The binder covered a patch of the putative N-acetyltransferase YjcF where a proline, a leucine and a tryptophan clustered at the start of a helix, next to a loop rich in glycine and arginine. All structures and binding effects described here came from computation, not measurement.

Target sequence: MTLTITAQPFAALDARAAYDVWRLRQLVFVVEQECPYPDLDGRDPEPGTRHVLLTEDGELVGYARVLDDAIVWRIGRVVLAPAARGRGLADLLMTTALDVCPDREVVLDAQSPLVGWYASHGFAADGPEFLEDGIPHVPMRRPA

Starting nanobody: EVQLVESGGGLVQAGGSLRLSCVASGIDVEKHLLAWYRQPPGNERDWVATIYKEYLFYADSVKGRFTVSRDNAKNTLYLQMNSLEPEDTATYYCWDFEYAIWGQGTLVTVSS

The predicted pose of the binder on its target:
Amino acid sequence: MTLTITAQPFAALDARAAYDVWRLRQLVFVVEQECPYPDLDGRDPEPGTRHVLLTEDGELVGYARVLDDAIVWRIGRVVLAPAARGRGLADLLMTTALDVCPDREVVLDAQSPLVGWYASHGFAADGPEFLEDGIPHVPMRRPA
Amino acid sequence: EVQLVESGGGLVQAGGSLRLSCVASGIDVEKHLLAWYRQPPGNERDWVATIYKEYLFYADSVKGRFTVSRDNAKNTLYLQMNSLEPEDTATYYCWDFEYAIWGQGTLVTVSS
């Protein structure tokens, strides 16, 4: 079993890799979580976006997205395929995503149940809780 | 295999207290992010409380009334519910973040 994790710009993703990323996000966020929303928001191809891909034996099993919001970095779309769960790989995704966020604060909107997990990676609440698709979220920020 | 089993639900009068338990197998409650959710009759599941390492978080609707805790020796998660209100009536579930799995639930009914 060989795990590989990389962080790549969109231009470095070939068509198969991009398809696999979108497939994984759709299967977990839309199908498994039964939440229809426009996951493809136009930001994947931005030159500053970094795609963190976790593969096991050549199969994509984990992903996170880093956006360049100029003053800050933004992390989102953190996801694991079912077969990759229970192995501490979410922490690996987050640490890898943070490694490509130099010299700026990092922001995200955490689902409220997960605020403690993000706090363990150095994030702190940065505003009031709000609802997104009926799910409470907390904006969080990590200093540079 | 990973399993979560809730217990401790029952009928209680408003203003009363209950303590729910969630016994875990196949995971270590000390190391995992664990949460309580509840599903009121005819409604969707709502988040209640989370425990992870030293971090404790609560939904606004239960702050000051509910306390989440764990007993690492028994590999068990607890939810202490005080000052119960009829609006707290629901099936209560525990949930593990790492595996994204649920227990079977335990019913709490709060009578007025």

Residues were numbered sequentially along each chain, not by an antibody scheme. At the outset, binder Leu33, Trp95 and Phe97 gathered around target Leu114, with Leu33 and Phe97 also reaching target Trp117. Binder Tyr37, Trp47 and Thr50 met target Pro113. The aromatic rings of CDR2 lay along the helix, and CDR3 reached the loop at target Gly86.

## Mutant 1: Y52F

Binding after Y52F was predicted to be stronger, and this mutant became the working design. Without its hydroxyl, the CDR2 ring still rested on target Gly116 and Trp117 but left Ser120. Elsewhere, binder Ala100 gained contact with target Arg85. The ring probably did the useful work, while the hydroxyl may have been costly to bury.

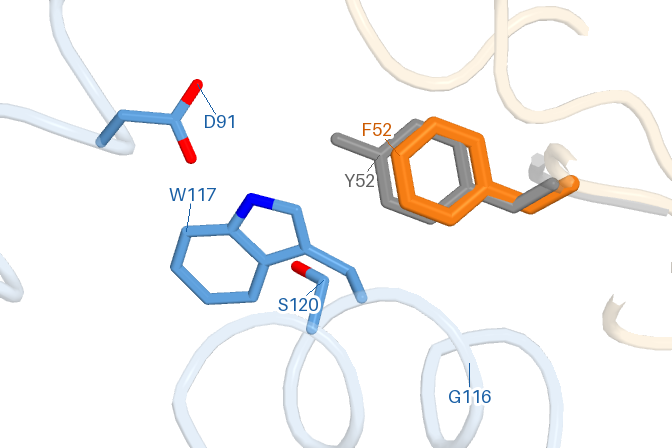
Y52F is shown with the old side chain in gray, the new one in orange, and target Asp91, Gly116, Trp117 and Ser120 in blue. Throughout, dashed lines are the polar contacts of just the one model drawn; some don't hold up in repeat predictions, and the text doesn't count them.

## Mutant 2: E98D

The E98D change seemed to hurt predicted binding and was dropped. Aspartate kept the backbone hydrogen bond from CDR3 to target Gly86, packed against that glycine, and no longer placed a negative charge near target Asp91. These contacts did not explain the decline.

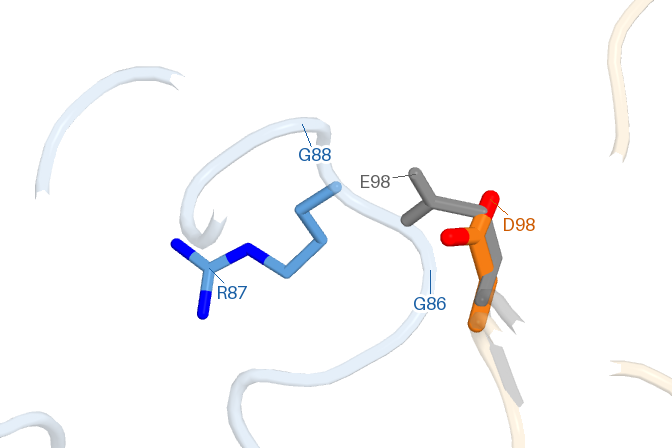
E98D is shown beside target Gly86, Arg87 and Gly88.

## Mutant 3: F57N+Y99G

Adding F57N+Y99G was expected to weaken binding, so the working design stayed unchanged. Binder Asn57 kept target Val115 but lost Gly116, and binder Gly99 only grazed target Gly86, where tyrosine had packed. Binder Leu33 and Tyr37 also lost their packing. Removing two rings may have loosened the wider interface, though neither change could be blamed alone.

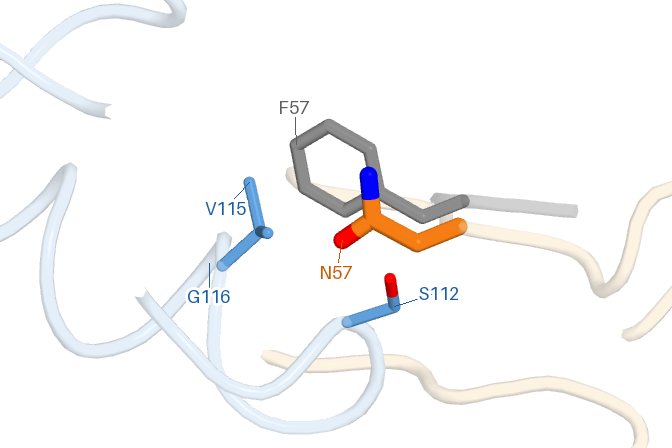
F57N is shown with target Ser112, Val115 and Gly116.

## Mutant 4: E98K

The affinity prediction for E98K was a steep decline from the working design, which kept Glu98. The mutant could not be placed reliably on the target. Lysine might have seemed a good partner for nearby target Asp91, but the loop also carried target Arg85 and Arg87, which may have repelled it.

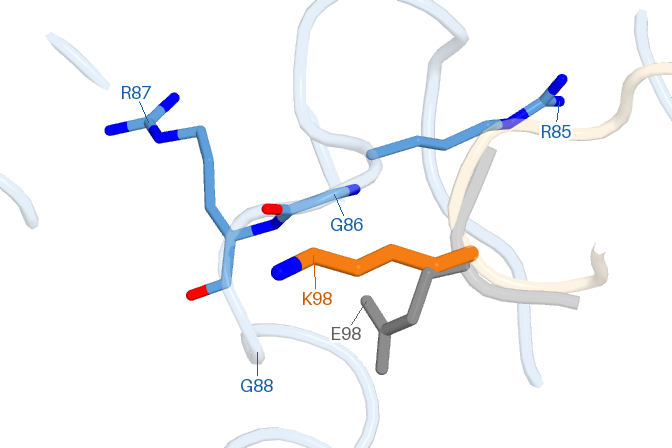
E98K is overlaid on the earlier design's pose, beside target Arg85, Gly86, Arg87 and Gly88.

## Mutant 5: E30G+F57N+A100D

The call for E30G+F57N+A100D was that predicted binding fell sharply, and the set was discarded. Binder Glu30 had made no lasting target contact, whereas binder Phe57 had covered target Val115 and Gly116, and binder Ala100 had touched target Arg85. No dependable complex emerged to show which change mattered.

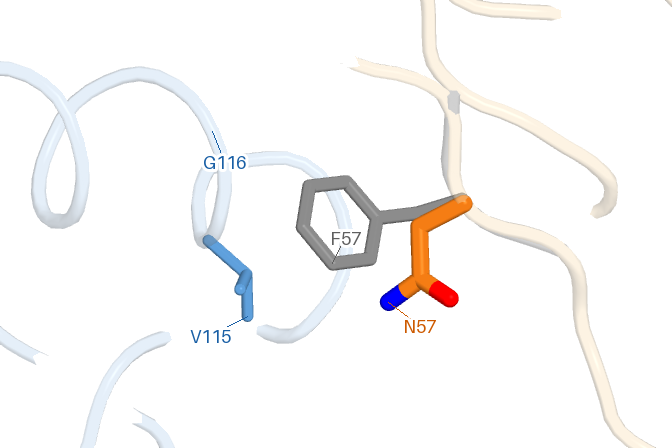
F57N is overlaid on the earlier design's pose, near target Val115 and Gly116.

## Mutant 6: F57N+A100D

Against the target, F57N+A100D performed far worse than the working design in the prediction and was also rejected. Its placement was again uncertain, so the damage did not require E30G. An acid near target Arg85 looked attractive, but aspartate may have been too short to pair well. Its effect remained entangled with that of F57N.

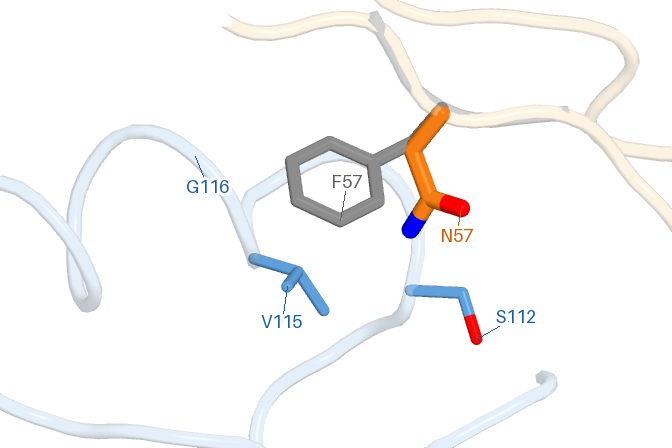
F57N is laid onto the earlier design's pose, with target Ser112, Val115 and Gly116.

## Mutant 7: F57L+E98S

Binding after F57L+E98S was computed to be much weaker, and neither change was kept. Leucine replaced the ring on target Val115 and Gly116, while serine removed a negative charge beside the arginine-bearing loop. The mutant had no trustworthy bound structure. Together with E98D and E98K, this suggested that both length and charge mattered at binder position 98, although leucine could have contributed.

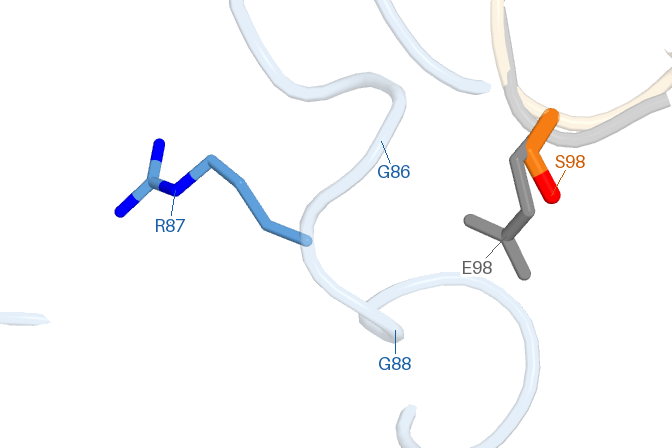
E98S is laid onto the earlier design's pose, beside target Gly86, Arg87 and Gly88.

## Mutant 8: D28T+F57N

The D28T+F57N pair seemed to help predicted binding, and both changes joined Y52F in the working design. Position 28 in CDR1 had no steady hold on the target before or after. Binder Asn57 merely brushed target Ser112, Val115 and Gly116, replacing the firmer packing of phenylalanine, so the contacts left the gain unexplained. Still, a change shared by three losing mutants had proved acceptable in different company.

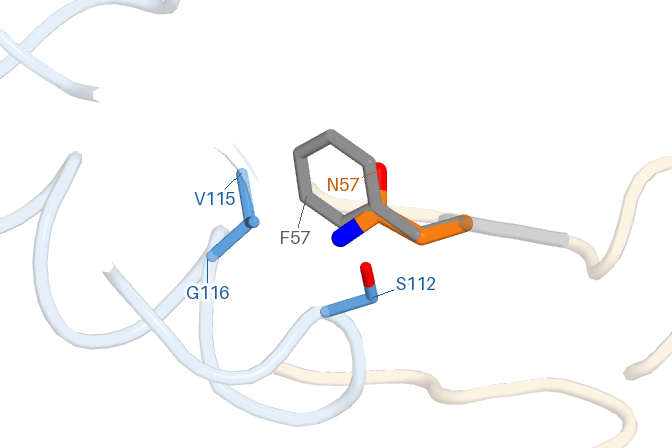
F57N appears alongside target Ser112, Val115 and Gly116.

## Mutant 9: Y99Q

Adding Y99Q was expected to make binding much weaker, so the binder retained Tyr99. Glutamine hardly touched target Gly86. Binder Leu33 lost target Leu114 and Trp117, and binder Phe52 exchanged target Gly116 for Ser120. New contacts with target Pro113 and Val115 did not compensate. Glycine leaves its backbone exposed, and a flat ring probably covered that surface better than a flexible amide.

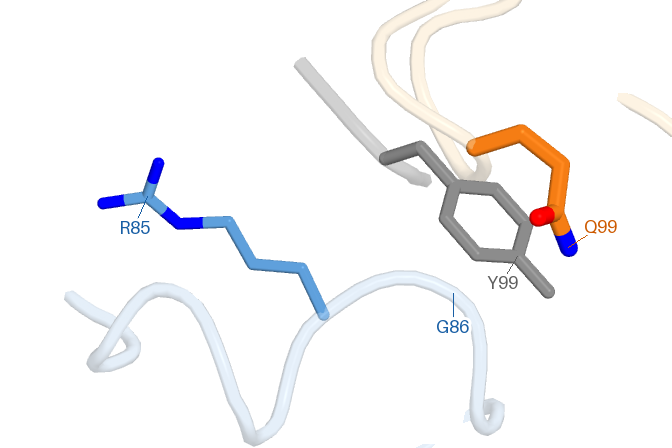
Y99Q is shown with target Arg85 and Gly86.

## Mutant 10: L33W+F97V

The affinity prediction for L33W+F97V was a large decline, and the pair was set aside. Binder Leu33 and Phe97 had shared target Leu114 and Trp117, but the mutant found no convincing position. Enlarging one side chain and shrinking the other preserved their hydrophobic character, suggesting that shape mattered too.

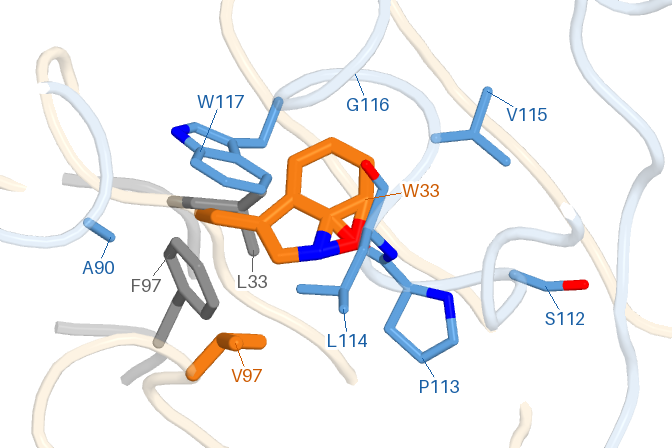
L33W+F97V is shown with target Ala90 and the stretch from Ser112 to Trp117.

## Mutant 11: Y99G

For Y99G, the call was that modelled binding went far down, and the working design stood. Glycine removed the entire side chain that had lain on target Gly86, and the binding arrangement became uncertain. Like Y99Q, this single change pointed to the value of the tyrosine, though added flexibility in CDR3 may also have hurt.

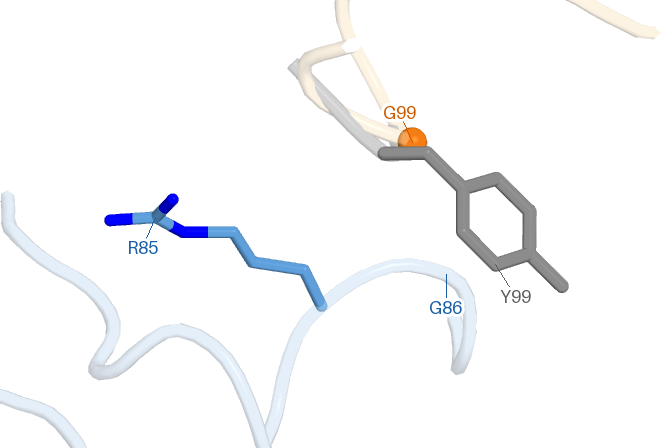
Y99G is overlaid on the earlier design's pose, near target Arg85 and Gly86.

## Mutant 12: K31D+L56I+A100E

The K31D+L56I+A100E mutant was predicted to perform better than the working design, and all three changes were carried forward. Binder positions 31 and 56 made no consistent target contact in either form. Binder Glu100 packed against target Arg85, as alanine had, and added a salt bridge to it. That pairing was the likeliest source of the gain, despite the like charge of target Glu32 nearby, but this mutant did not isolate it.

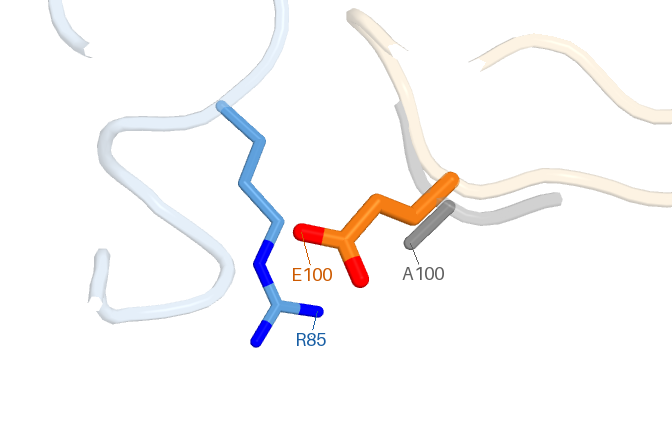
A100E is shown beside target Arg85.

## Mutant 13: E100A

Binding after E100A was predicted to be far weaker, so the binder kept Glu100. Alanine lost the salt bridge and scarcely reached target Arg85. Binder Leu33 and Trp95 also left target Leu114, and binder Phe52 left target Gly116, although binder Phe97 gained target Pro113. This reversal isolated the glutamate, whose charge pair may have steadied the whole interface.

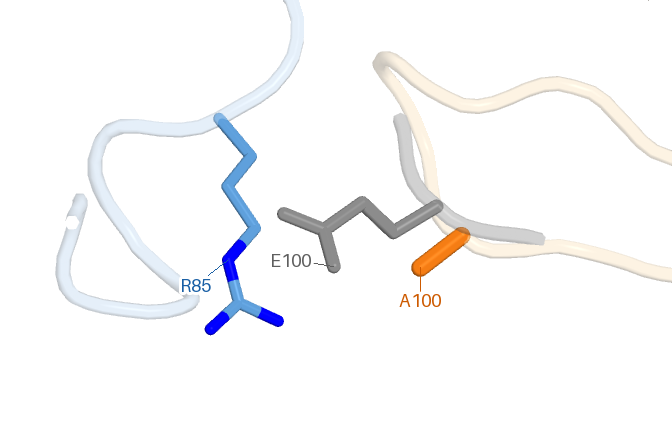
E100A is shown beside target Arg85.

## Mutant 14: L33F+Y55R

The L33F+Y55R pair seemed to hurt computed binding badly and was not adopted. No reliable structure resulted. Phenylalanine may have crowded target Leu114 and Trp117, where leucine had fitted, or arginine may have been a poor substitute for the ring on target Gly116, Ala119 and Ser120.

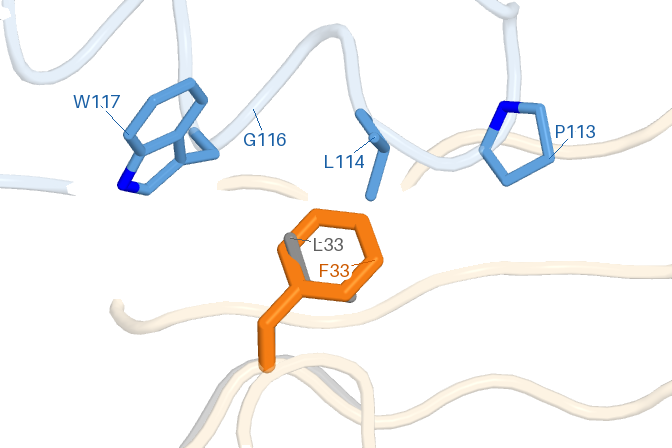
L33F is laid onto the earlier design's pose, with target Pro113, Leu114, Gly116 and Trp117.

## Mutant 15: Y55W+F97T+E100R

Adding Y55W+F97T+E100R was expected to weaken binding greatly, and the mutant was discarded. Its position on the target was unresolved, and each change offered a possible cause. Tryptophan added bulk against the helix, threonine removed the ring on target Ala90, Leu114 and Trp117, and arginine put a like charge where the partner of target Arg85 had been.

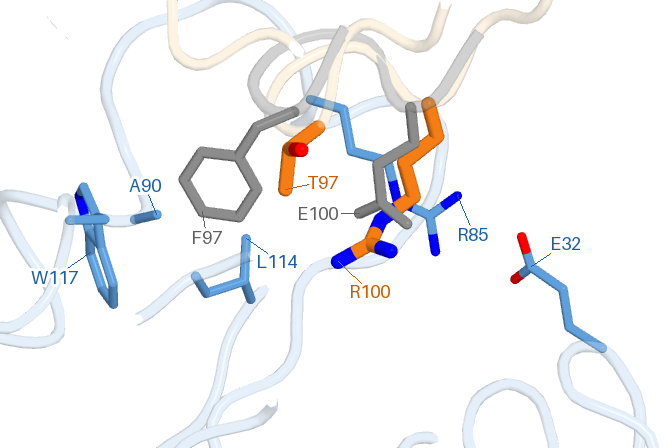
F97T+E100R is overlaid on the earlier design's pose, with target Glu32, Arg85, Ala90, Leu114 and Trp117.

## Mutant 16: F52Y+N57F

The affinity prediction for F52Y+N57F was a severe drop from the working design, which remained in place. Binder Phe52 had rested on target Gly116 and Trp117, while binder Asn57 had skimmed target Val115 and Gly116. Restoring both starting residues left no credible complex. The direction agreed with mutants 1 and 8, but the contacts did not account for the size of the loss.

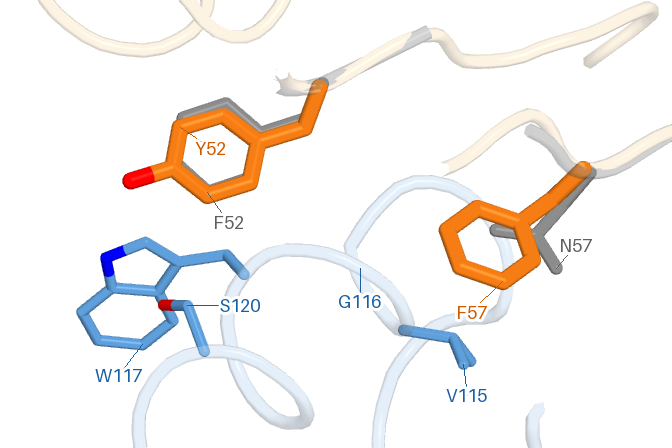
F52Y+N57F is laid onto the earlier design's pose, with target Val115, Gly116, Trp117 and Ser120.

## What the predictions favored

The best design was mutant 12, carrying D28T+K31D+Y52F+L56I+F57N+A100E. It was predicted to bind far better than the starting nanobody, with a confidently modelled interface.

Final sequence: EVQLVESGGGLVQAGGSLRLSCVASGITVEDHLLAWYRQPPGNERDWVATIFKEYINYADSVKGRFTVSRDNAKNTLYLQMNSLEPEDTATYYCWDFEYEIWGQGTLVTVSS

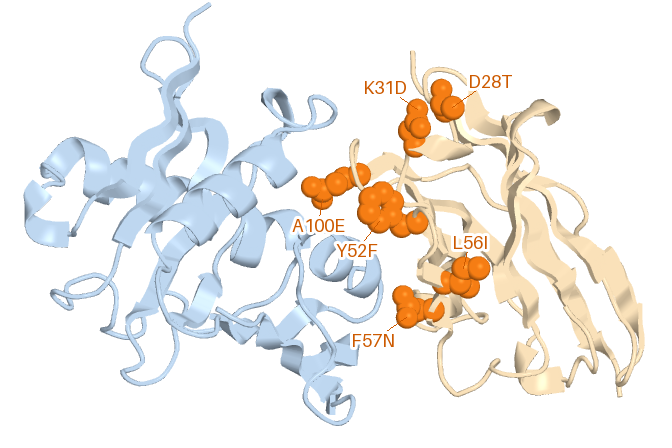
The final complex is shown with the target in pale blue, the binder in pale orange, and side chains that differ from the start as orange spheres.

The predictions favored a closely fitted hydrophobic center, with binder Leu33 and Phe97 on target Leu114 and Trp117. Binder Tyr37, Trp47, Thr50 and Trp95 supported it around target Pro113 and Leu114 but were never varied. Along the helix, the preferred binder residues were a plain phenyl ring at 52, tyrosine at 55 and a small polar asparagine at 57. The evidence for binder positions 33, 55, 57 and 97 came only from combined changes.

At the target loop, the predictions favored glutamate at binder position 98, hydrogen-bonded to the loop backbone, a tyrosine ring at 99 over target Gly86, and glutamate at 100 paired with target Arg85. They argued against shortening either glutamate, bringing positive charge to that loop, removing the ring at 99, or resizing the hydrophobic pair at the center.